# Mutating a minibinder against a JAB1/MPN/MOV34 protein

The target is a bacterial JAB1/MPN/MOV34 metalloenzyme domain-containing protein.

Target sequence: MFQLTRDVYAQMVGAALDAYPLEFCGLAAGPTAVGGGPGSVGRVFYPCRNDAESARVYTINAHDYMRAEADADDHDWEINCVVHSHTHSEPYPSPTDVSAAISPDWHYVIVSLKREAPEVRSYRIVDGEIVAEPLAIV

Starting binder sequence: VTPRELRESKEYLKELKQKFAELIKFLDENKDFEKRKKAAKDFQDALESLYNKAKDQHIKNKIKRVNIIFENLAKGYGLIQ

The two are predicted to dock like this:
Amino acid sequence: MFQLTRDVYAQMVGAALDAYPLEFCGLAAGPTAVGGGPGSVGRVFYPCRNDAESARVYTINAHDYMRAEADADDHDWEINCVVHSHTHSEPYPSPTDVSAAISPDWHYVIVSLKREAPEVRSYRIVDGEIVAEPLAIV
Amino acid sequence: VTPRELRESKEYLKELKQKFAELIKFLDENKDFEKRKKAAKDFQDALESLYNKAKDQHIKNKIKRVNIIFENLAKGYGLIQ
Repeated sequence: MFQLTRDVYAQMVGAALDAYPLEFCGLAAGPTAVGGGPGSVGRVFYPCRNDAESARVYTINAHDYMRAEADADDHDWEINCVVHSHTHSEPYPSPTDVSAAISPDWHYVIVSLKREAPEVRSYRIVDGEIVAEPLAIV
Repeated sequence: VTPRELRESKEYLKELKQKFAELIKFLDENKDFEKRKKAAKDFQDALESLYNKAKDQHIKNKIKRVNIIFENLAKGYGLIQ
């Protein structure tokens, strides 16, 4: 299970809508369970530039990544989540998302804009395997 | 790992983050390809060294995350294969 504060959840959806028709990406940080287990919370949202500039793939801008790292450190928190949007597909990791996964410890949140109402889901990606997990708004 | 080893591993990660921020700034300010390539190589060597010195596996995993972000950046500039 992964948790997002209401404010972080709203910001993720808003950022995805603002970036459409391009894929949005971002990070979140907060209290983090060891090894990315249950209990991690996304408390601060960090919008990131998508260096891929694509509707189909994302690459987190290095400047934005380092800014997020520095801010998380100031809170004694860790980055525990990467979020990106799918503009035309289900809220489910693509083969590209799996092959590009940065950390098995991170929670992968996908905001799908395929339908009129945004759909948000959370996953773990461990050794190429997709594991769906409950997402709670706290 | 011992408390000392954990503390030392955390300091290696902190050092790496500082070096990466410096690399990013250097790449922004300097357009000379050969200087950029050397800076990227120096960072890559430092990252490898710090990774090998760290004892805590959680910290080593964080260093791997920085490496992925670095590789994407460096490939975008044409500085590594």

Every structure and outcome here is a computed prediction, untested by experiment.

## The contacts around target A62 and I102

Step 1. The starting design, the first baseline, receives I24H and R65S. Binder I24, in helix 1, rests against target A62 and H63, while R65, in helix 3, lies along target I102, S103 and W106. How do these mutations alter recognition of the target?

Result: Predicted recognition worsens, and the baseline stays. H24 meets target H63 and M66 but leaves A62, and S65 only grazes target Y65, I102 and S103. A polar ring may suit the A62 surface poorly, though the mutations' effects cannot be separated.

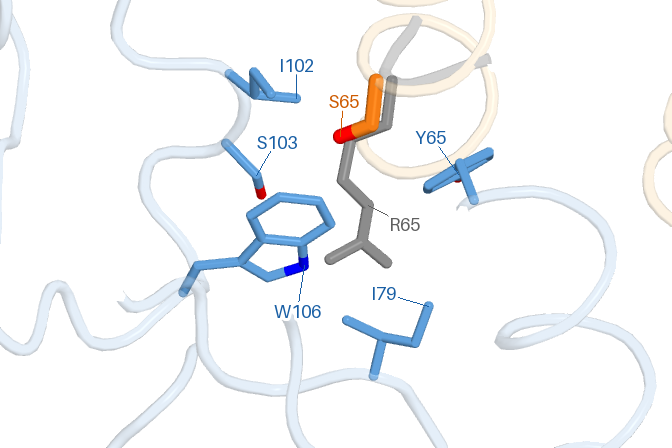
Binder R65S near target Y65, I102, S103 and W106, with the old side chain gray, the new one orange and target residues blue. Dashes in these pictures mark polar contacts in a single prediction; some don't hold up in repeat predictions, and the text doesn't count them.

Step 2. The mutations are F20V and I69L. Binder F20, in helix 1, touches target M66, and I69, in helix 3, sits against target A62 and Y65. Is this variant predicted to bind more strongly than the baseline?

Result: No, it is predicted to be far weaker and is dropped. It cannot be placed reliably on the target. Either mutation could disturb the hydrophobic fit against the target helix.

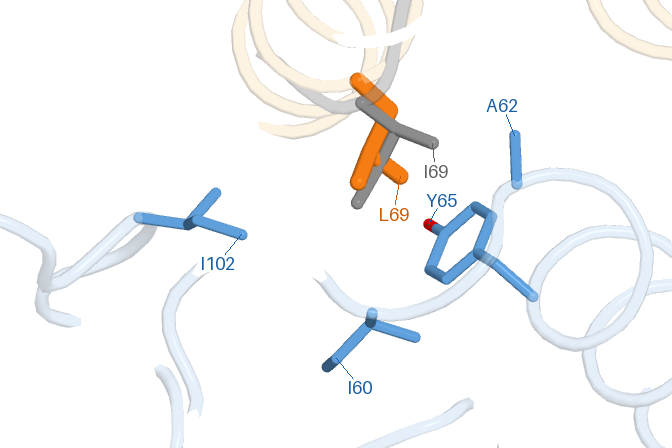
Binder I69L with target I60, A62, Y65 and I102.

Step 3. I69R puts arginine where binder I69 meets target A62 and Y65. Is this a gain or a loss for binding?

Result: Seemingly a large loss in the prediction, so I69 stays. No dependable bound arrangement emerges. A long, charged side chain is probably hard to accommodate on this largely nonpolar patch.

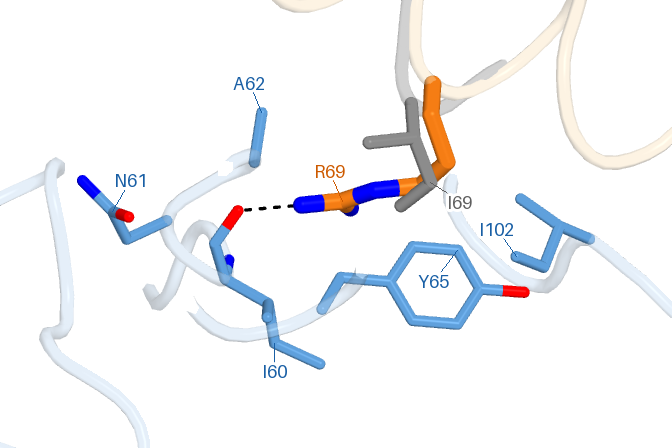
Binder I69R with target I60, A62, Y65 and I102.

## The acidic patch at target E69, D73 and E78

Step 4. K62R exchanges one positive side chain for another in helix 3. Binder K62 lies against target E78 and forms a salt bridge with it. How does the mutation alter recognition?

Result: Predicted recognition improves greatly, and K62R enters the baseline. R62 forms salt bridges with target E69 and D73 while still touching E78, which now pairs with binder R65. Arginine's broad guanidinium group probably serves clustered carboxylates better than lysine's compact amino group.

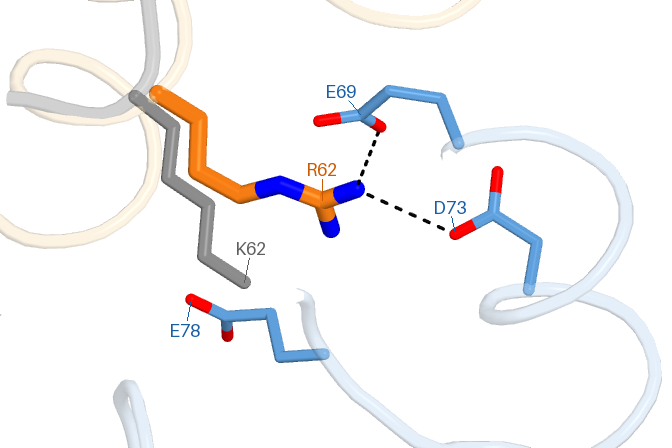
Binder K62R with target E69, D73 and E78.

Step 5. K17N and H58Y come together. Binder K17, in helix 1, touches target M66 and forms salt bridges with E69 and D73. Binder H58, in helix 3, touches target G37 and hydrogen bonds to E78. Is the variant expected to be a stronger binder?

Result: No, it is computed to be far weaker, and the baseline holds. N17 keeps target M66 but trades its salt bridges for a hydrogen bond to D73, and Y58 merely leans on target E78. Binder D28 and R65 also lose polar contacts. Poorer pairing with the acidic patch is a plausible cause, despite a new bridge from binder K10 to target D76, but neither mutation can be singled out.

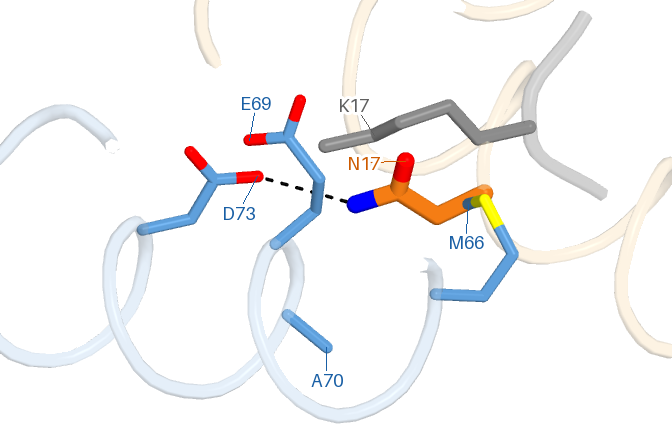
Binder K17N with target M66, E69, A70 and D73.

## The target helix around A62 and M66, and binder helix 2

Step 6. I69L is made alone, at the binder isoleucine that contacts target A62 and Y65. Does binding gain or lose?

Result: The prediction points to a large loss, and I69 is retained. L69 touches target Y65 and I102 but leaves A62. Binder N72 loses target T59, and binder R65 loses its polar links to target S103 and D105. Leucine matches isoleucine in size but branches farther from the backbone, so shape appears to matter here.

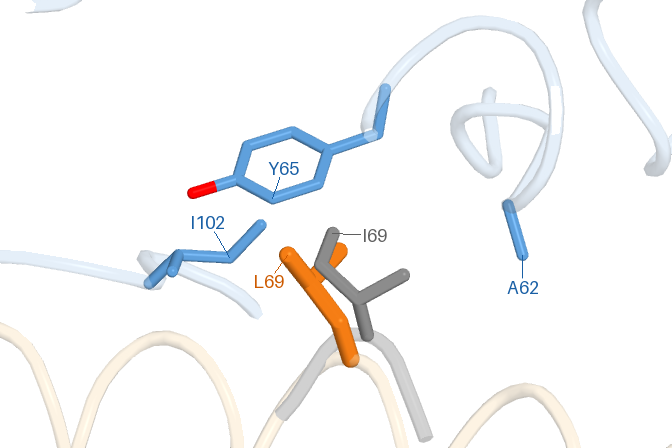
Binder I69L with target A62, Y65 and I102.

Step 7. I69K brings lysine to the same binder position, where isoleucine faces target A62 and Y65. What happens to recognition?

Result: Modelled recognition worsens sharply, and the mutation is discarded. The binder's placement becomes uncertain. Covering a charged amino group with nonpolar surface would cost it its surrounding water, which may explain the decline.

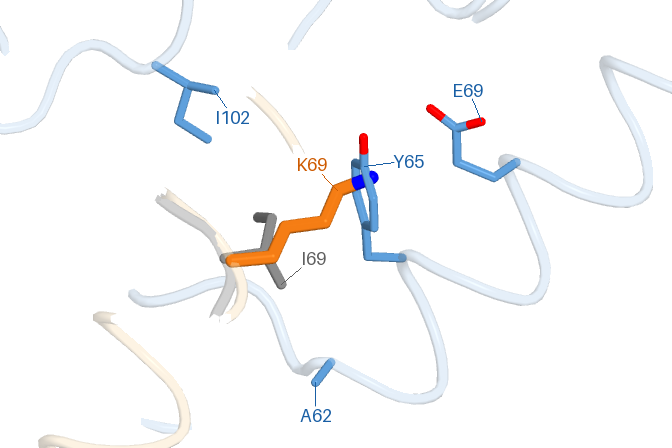
Binder I69K overlaid on the baseline's pose, with target A62, Y65, E69 and I102.

Step 8. I24L changes the branching of binder I24, which contacts target A62 and H63. Is this variant predicted to be stronger than the baseline?

Result: Yes, predicted binding is stronger, and I24L is carried forward. L24 keeps target A62 and H63 and also reaches M66. Its forked tip probably covers this part of the helix more fully. The same exchange can therefore have opposite effects at different positions.

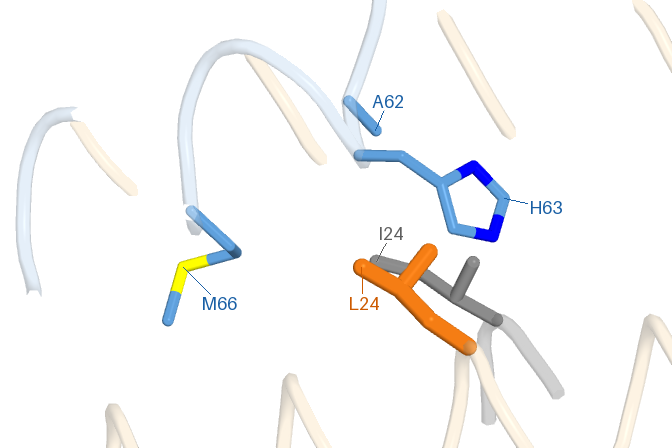
Binder I24L with target A62, H63 and M66.

Step 9. L47F and E48Q enlarge a hydrophobic side chain and remove a charge in binder helix 2. Neither original residue has a lasting contact with the target. Is the pair a gain or a loss?

Result: Seemingly neither. Predicted binding is about the same, and the baseline stays. F47 and Q48 also make no consistent target contact, which likely explains the tie.

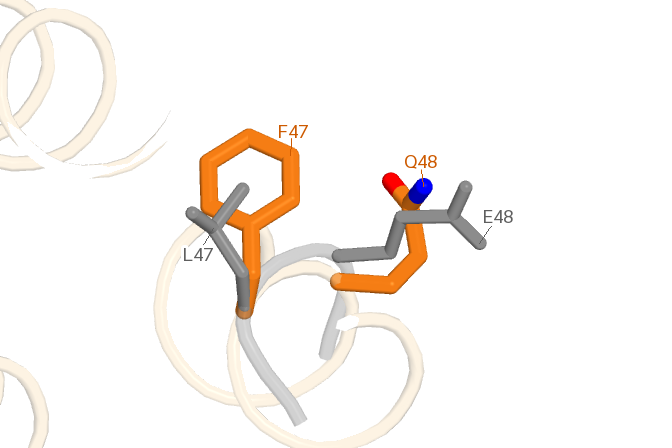
Binder L47F and E48Q, with no target residue near enough to draw.

## The charged contacts and the target loop around D105

Step 10. R62V puts a short, nonpolar side chain in place of binder R62, which in the current baseline forms salt bridges with target E69 and E78 and rests against E78. How does recognition respond?

Result: Predicted recognition worsens, so R62 remains. V62 only brushes target E69, and binder R65 moves its salt bridge from target E78 to E69. Valine presumably lacks the reach and charge to engage the acidic patch.

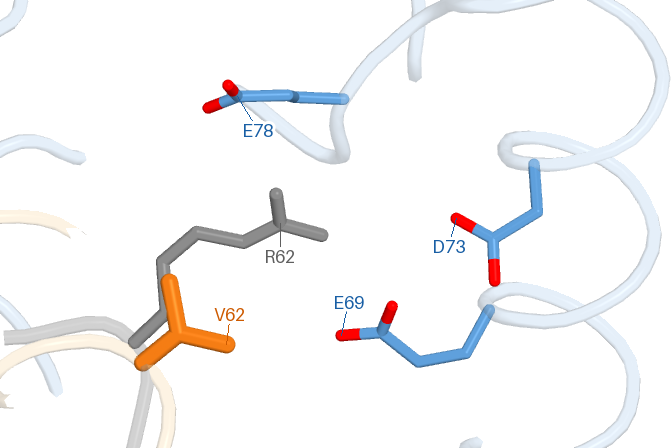
Binder R62V with target E69, D73 and E78.

Step 11. The mutations are L24M and H58K. Binder L24 covers target A62, H63 and M66, and binder H58 hydrogen bonds to target E78 and D105. Should this variant bind more strongly?

Result: No, it is predicted to be far weaker and is set aside. M24 touches the same residues as leucine. K58 forms a salt bridge with target E78 but lacks the bond to D105, and binder K17, R62 and R65 each give up a contact, although R62 gains a bridge to target D73. Histidine's link between target E78 and D105 may matter, but methionine could also contribute to the decline.

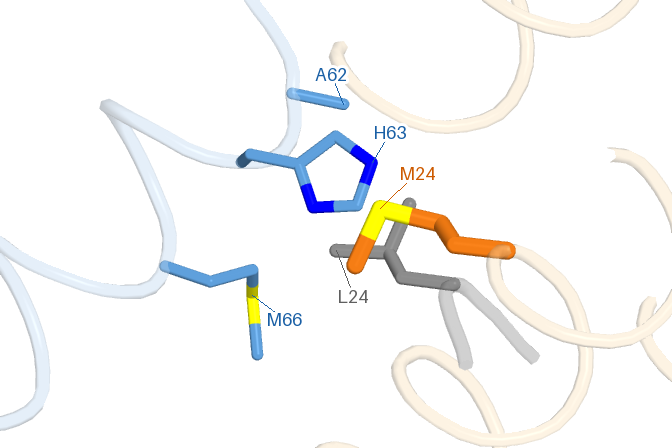
Binder L24M with target A62, H63 and M66.

Step 12. R7E accompanies N61R. Binder R7, in helix 1, has no persistent target contact, while binder N61, in helix 3, hydrogen bonds to target D105. Is this a gain or a loss for binding?

Result: In the prediction it is a wash, and neither mutation is kept. E7 remains uninvolved, and R61 lies against target D105 in a salt bridge. Binder R65 loses its hydrogen bond to the backbone of target I79. The exchange of polar contacts may roughly balance.

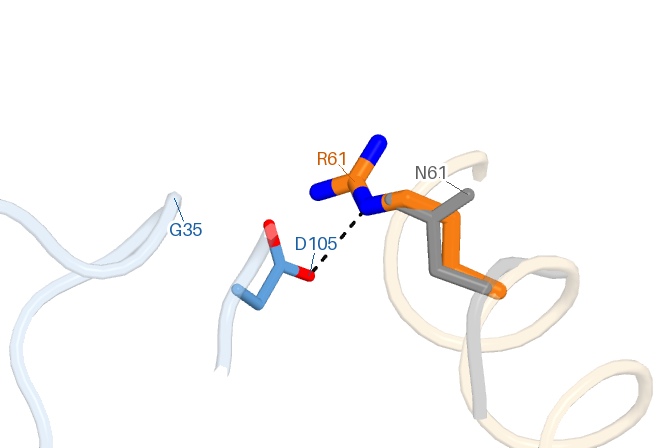
Binder N61R with target G35 and D105.

Step 13. R65A and L73D both alter helix 3. Binder R65 forms salt bridges with target E78 and D105, hydrogen bonds to S103 and the I79 backbone, and lies along I102, S103 and W106. Binder L73 touches target A62. How does the pair alter recognition?

Result: Predicted recognition improves, and both mutations join the baseline. A65 only skims target I102 and W106. Binder D73 still touches target A62 but sits near the like charge of target D51. Binder H58 and N61 now settle against target D105, and N61 also against target P104. Removing the bulky arginine may let the helix fit this loop more closely, though the contacts do not fully explain the gain and this step alone cannot assign credit.

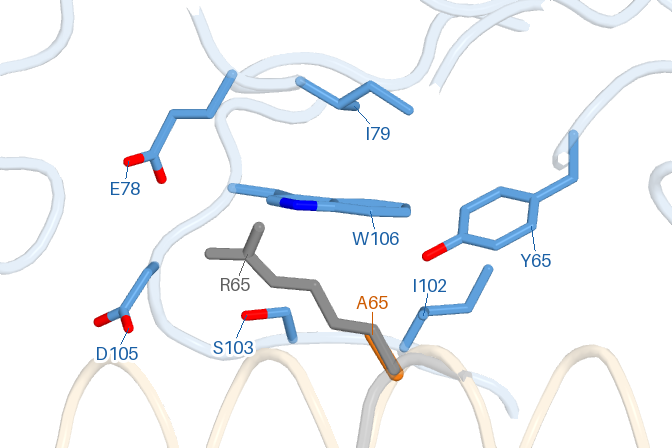
Binder R65A with target E78, I79, I102, S103, D105 and W106.

## The binder side chains facing the target helix

Step 14. F20Y adds a hydroxyl to binder F20, whose ring lies on target M66. Is the variant a stronger predicted binder?

Result: No, it is computed to be about equivalent, and F20 stays. Y20 keeps the contact with target M66. The shared aromatic ring probably does the work, with little effect from the hydroxyl.

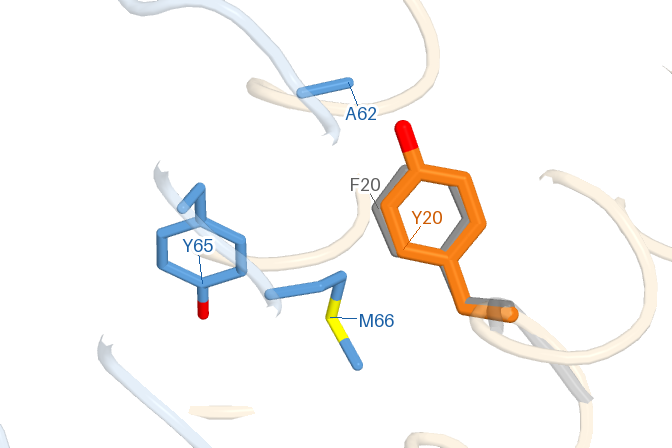
Binder F20Y with target A62, Y65 and M66.

Step 15. D73L restores leucine in place of binder D73, which touches target A62 and lies near target D51. Does binding gain or lose?

Result: Seemingly neither, as predicted binding hardly moves, and the baseline keeps its aspartate. L73 touches target A62 without the nearby like charges. The position appears tolerant, which suggests that R65A accounts for the gain in step 13.

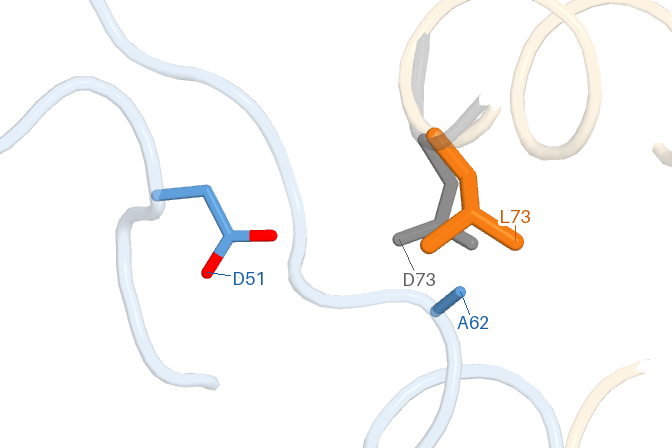
Binder D73L with target D51 and A62.

Step 16. L24R and I69R introduce arginines into helices 1 and 3. Binder L24 meets target A62, H63 and M66, and binder I69 now meets target I60, A62 and Y65. How is recognition affected?

Result: Predicted recognition worsens greatly, and the baseline stands. No trustworthy placement is found. Charge on this nonpolar surface is a likely cause, in line with step 3, but the separate effect of L24R is unknown.

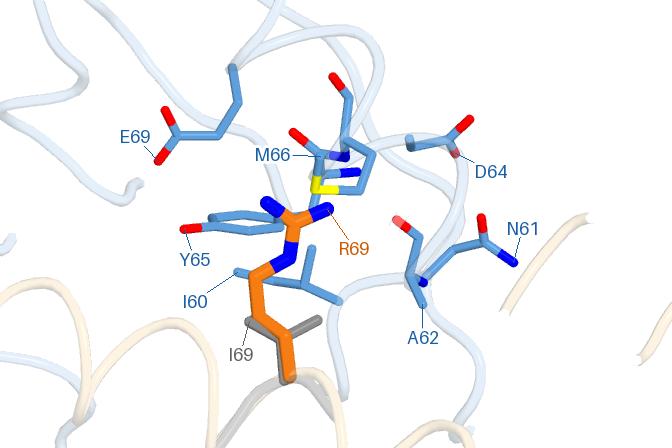
Binder I69R overlaid on the baseline's pose, with target I60, A62, Y65 and M66.

Step 17. I69L is tried in a baseline that now carries L24, A65 and D73. Binder I69 rests on target I60, A62 and Y65. Is the variant expected to be stronger in this setting?

Result: No, modelled binding is weaker, and I69 remains. L69 touches target I60, Y65 and I102, and binder F20 gains target Y65. As in step 6, leucine leaves target A62, suggesting that isoleucine's branch near the backbone fits that spot better.

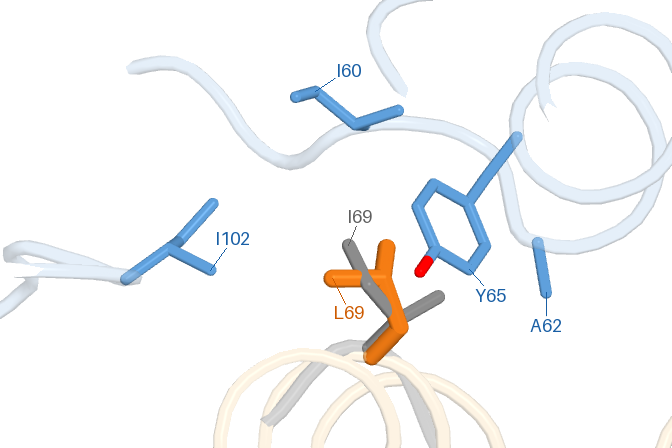
Binder I69L with target I60, A62, Y65 and I102.

Step 18. R62Y substitutes an aromatic ring for binder R62, which pairs with target E69 and E78 and lies against E78. Is this a gain or a loss for binding?

Result: Seemingly a large predicted loss, so R62 is kept. The variant has no well-defined position on the target. Like valine, tyrosine lacks the positive charge this patch appears to favor, and its rigid ring may also fit poorly.

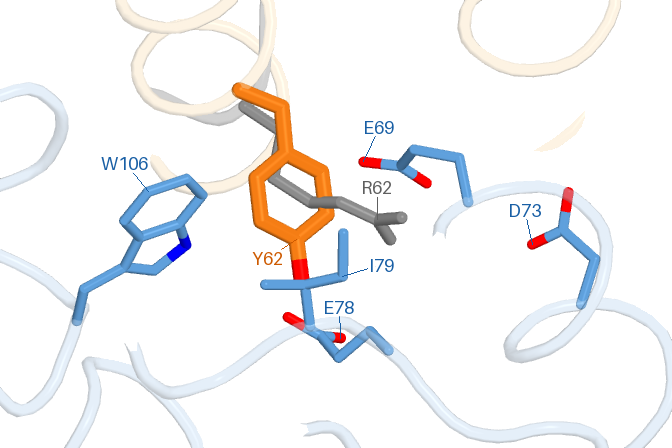
Binder R62Y overlaid on the baseline's pose, with target E69, D73, E78 and W106.

## The interface as a whole

The best design is the baseline from step 13. It carries I24L, K62R, R65A and L73D, has a confidently modelled interface, and is predicted to bind far better than the start.

Final binder sequence: VTPRELRESKEYLKELKQKFAELLKFLDENKDFEKRKKAAKDFQDALESLYNKAKDQHIKNRIKAVNIIFENDAKGYGLIQ

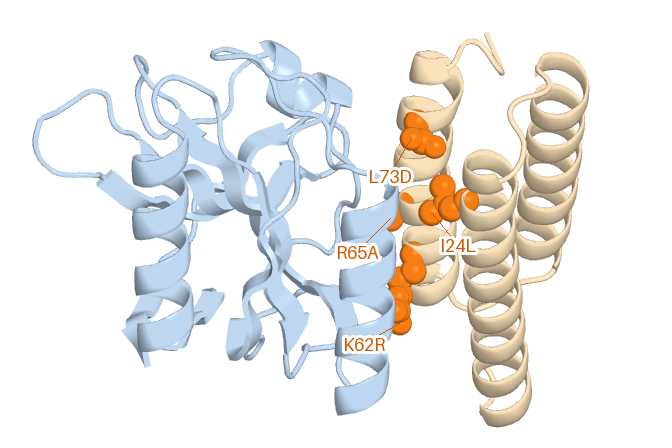
The final complex, with the target pale blue, the binder pale orange and side chains that differ from the start as orange spheres.

Against target I60, A62, H63, Y65 and M66, the predictions favor well-fitted hydrophobic side chains: isoleucine at binder position 69, leucine at 24, and phenylalanine or tyrosine at 20. Binder D28, V66, I68 and N72 add contacts with target H63, Y65, I102 and T59 respectively, though none is varied here.

Opposite target E69, D73 and E78, they favor positive charge, above all arginine at binder position 62. Binder K17 and H58 also seem worth keeping, although each is changed only alongside another mutation. Beside the target loop from I102 to W106, alanine appears preferable to arginine at binder position 65, at least with R62 present. Binder position 61 accepts asparagine or arginine, and 73 accepts leucine or aspartate.

The predictions argue against leucine, lysine or arginine at binder position 69 and against valine or tyrosine at 62. They show no benefit from the mutations away from the interface at 7, 47 and 48.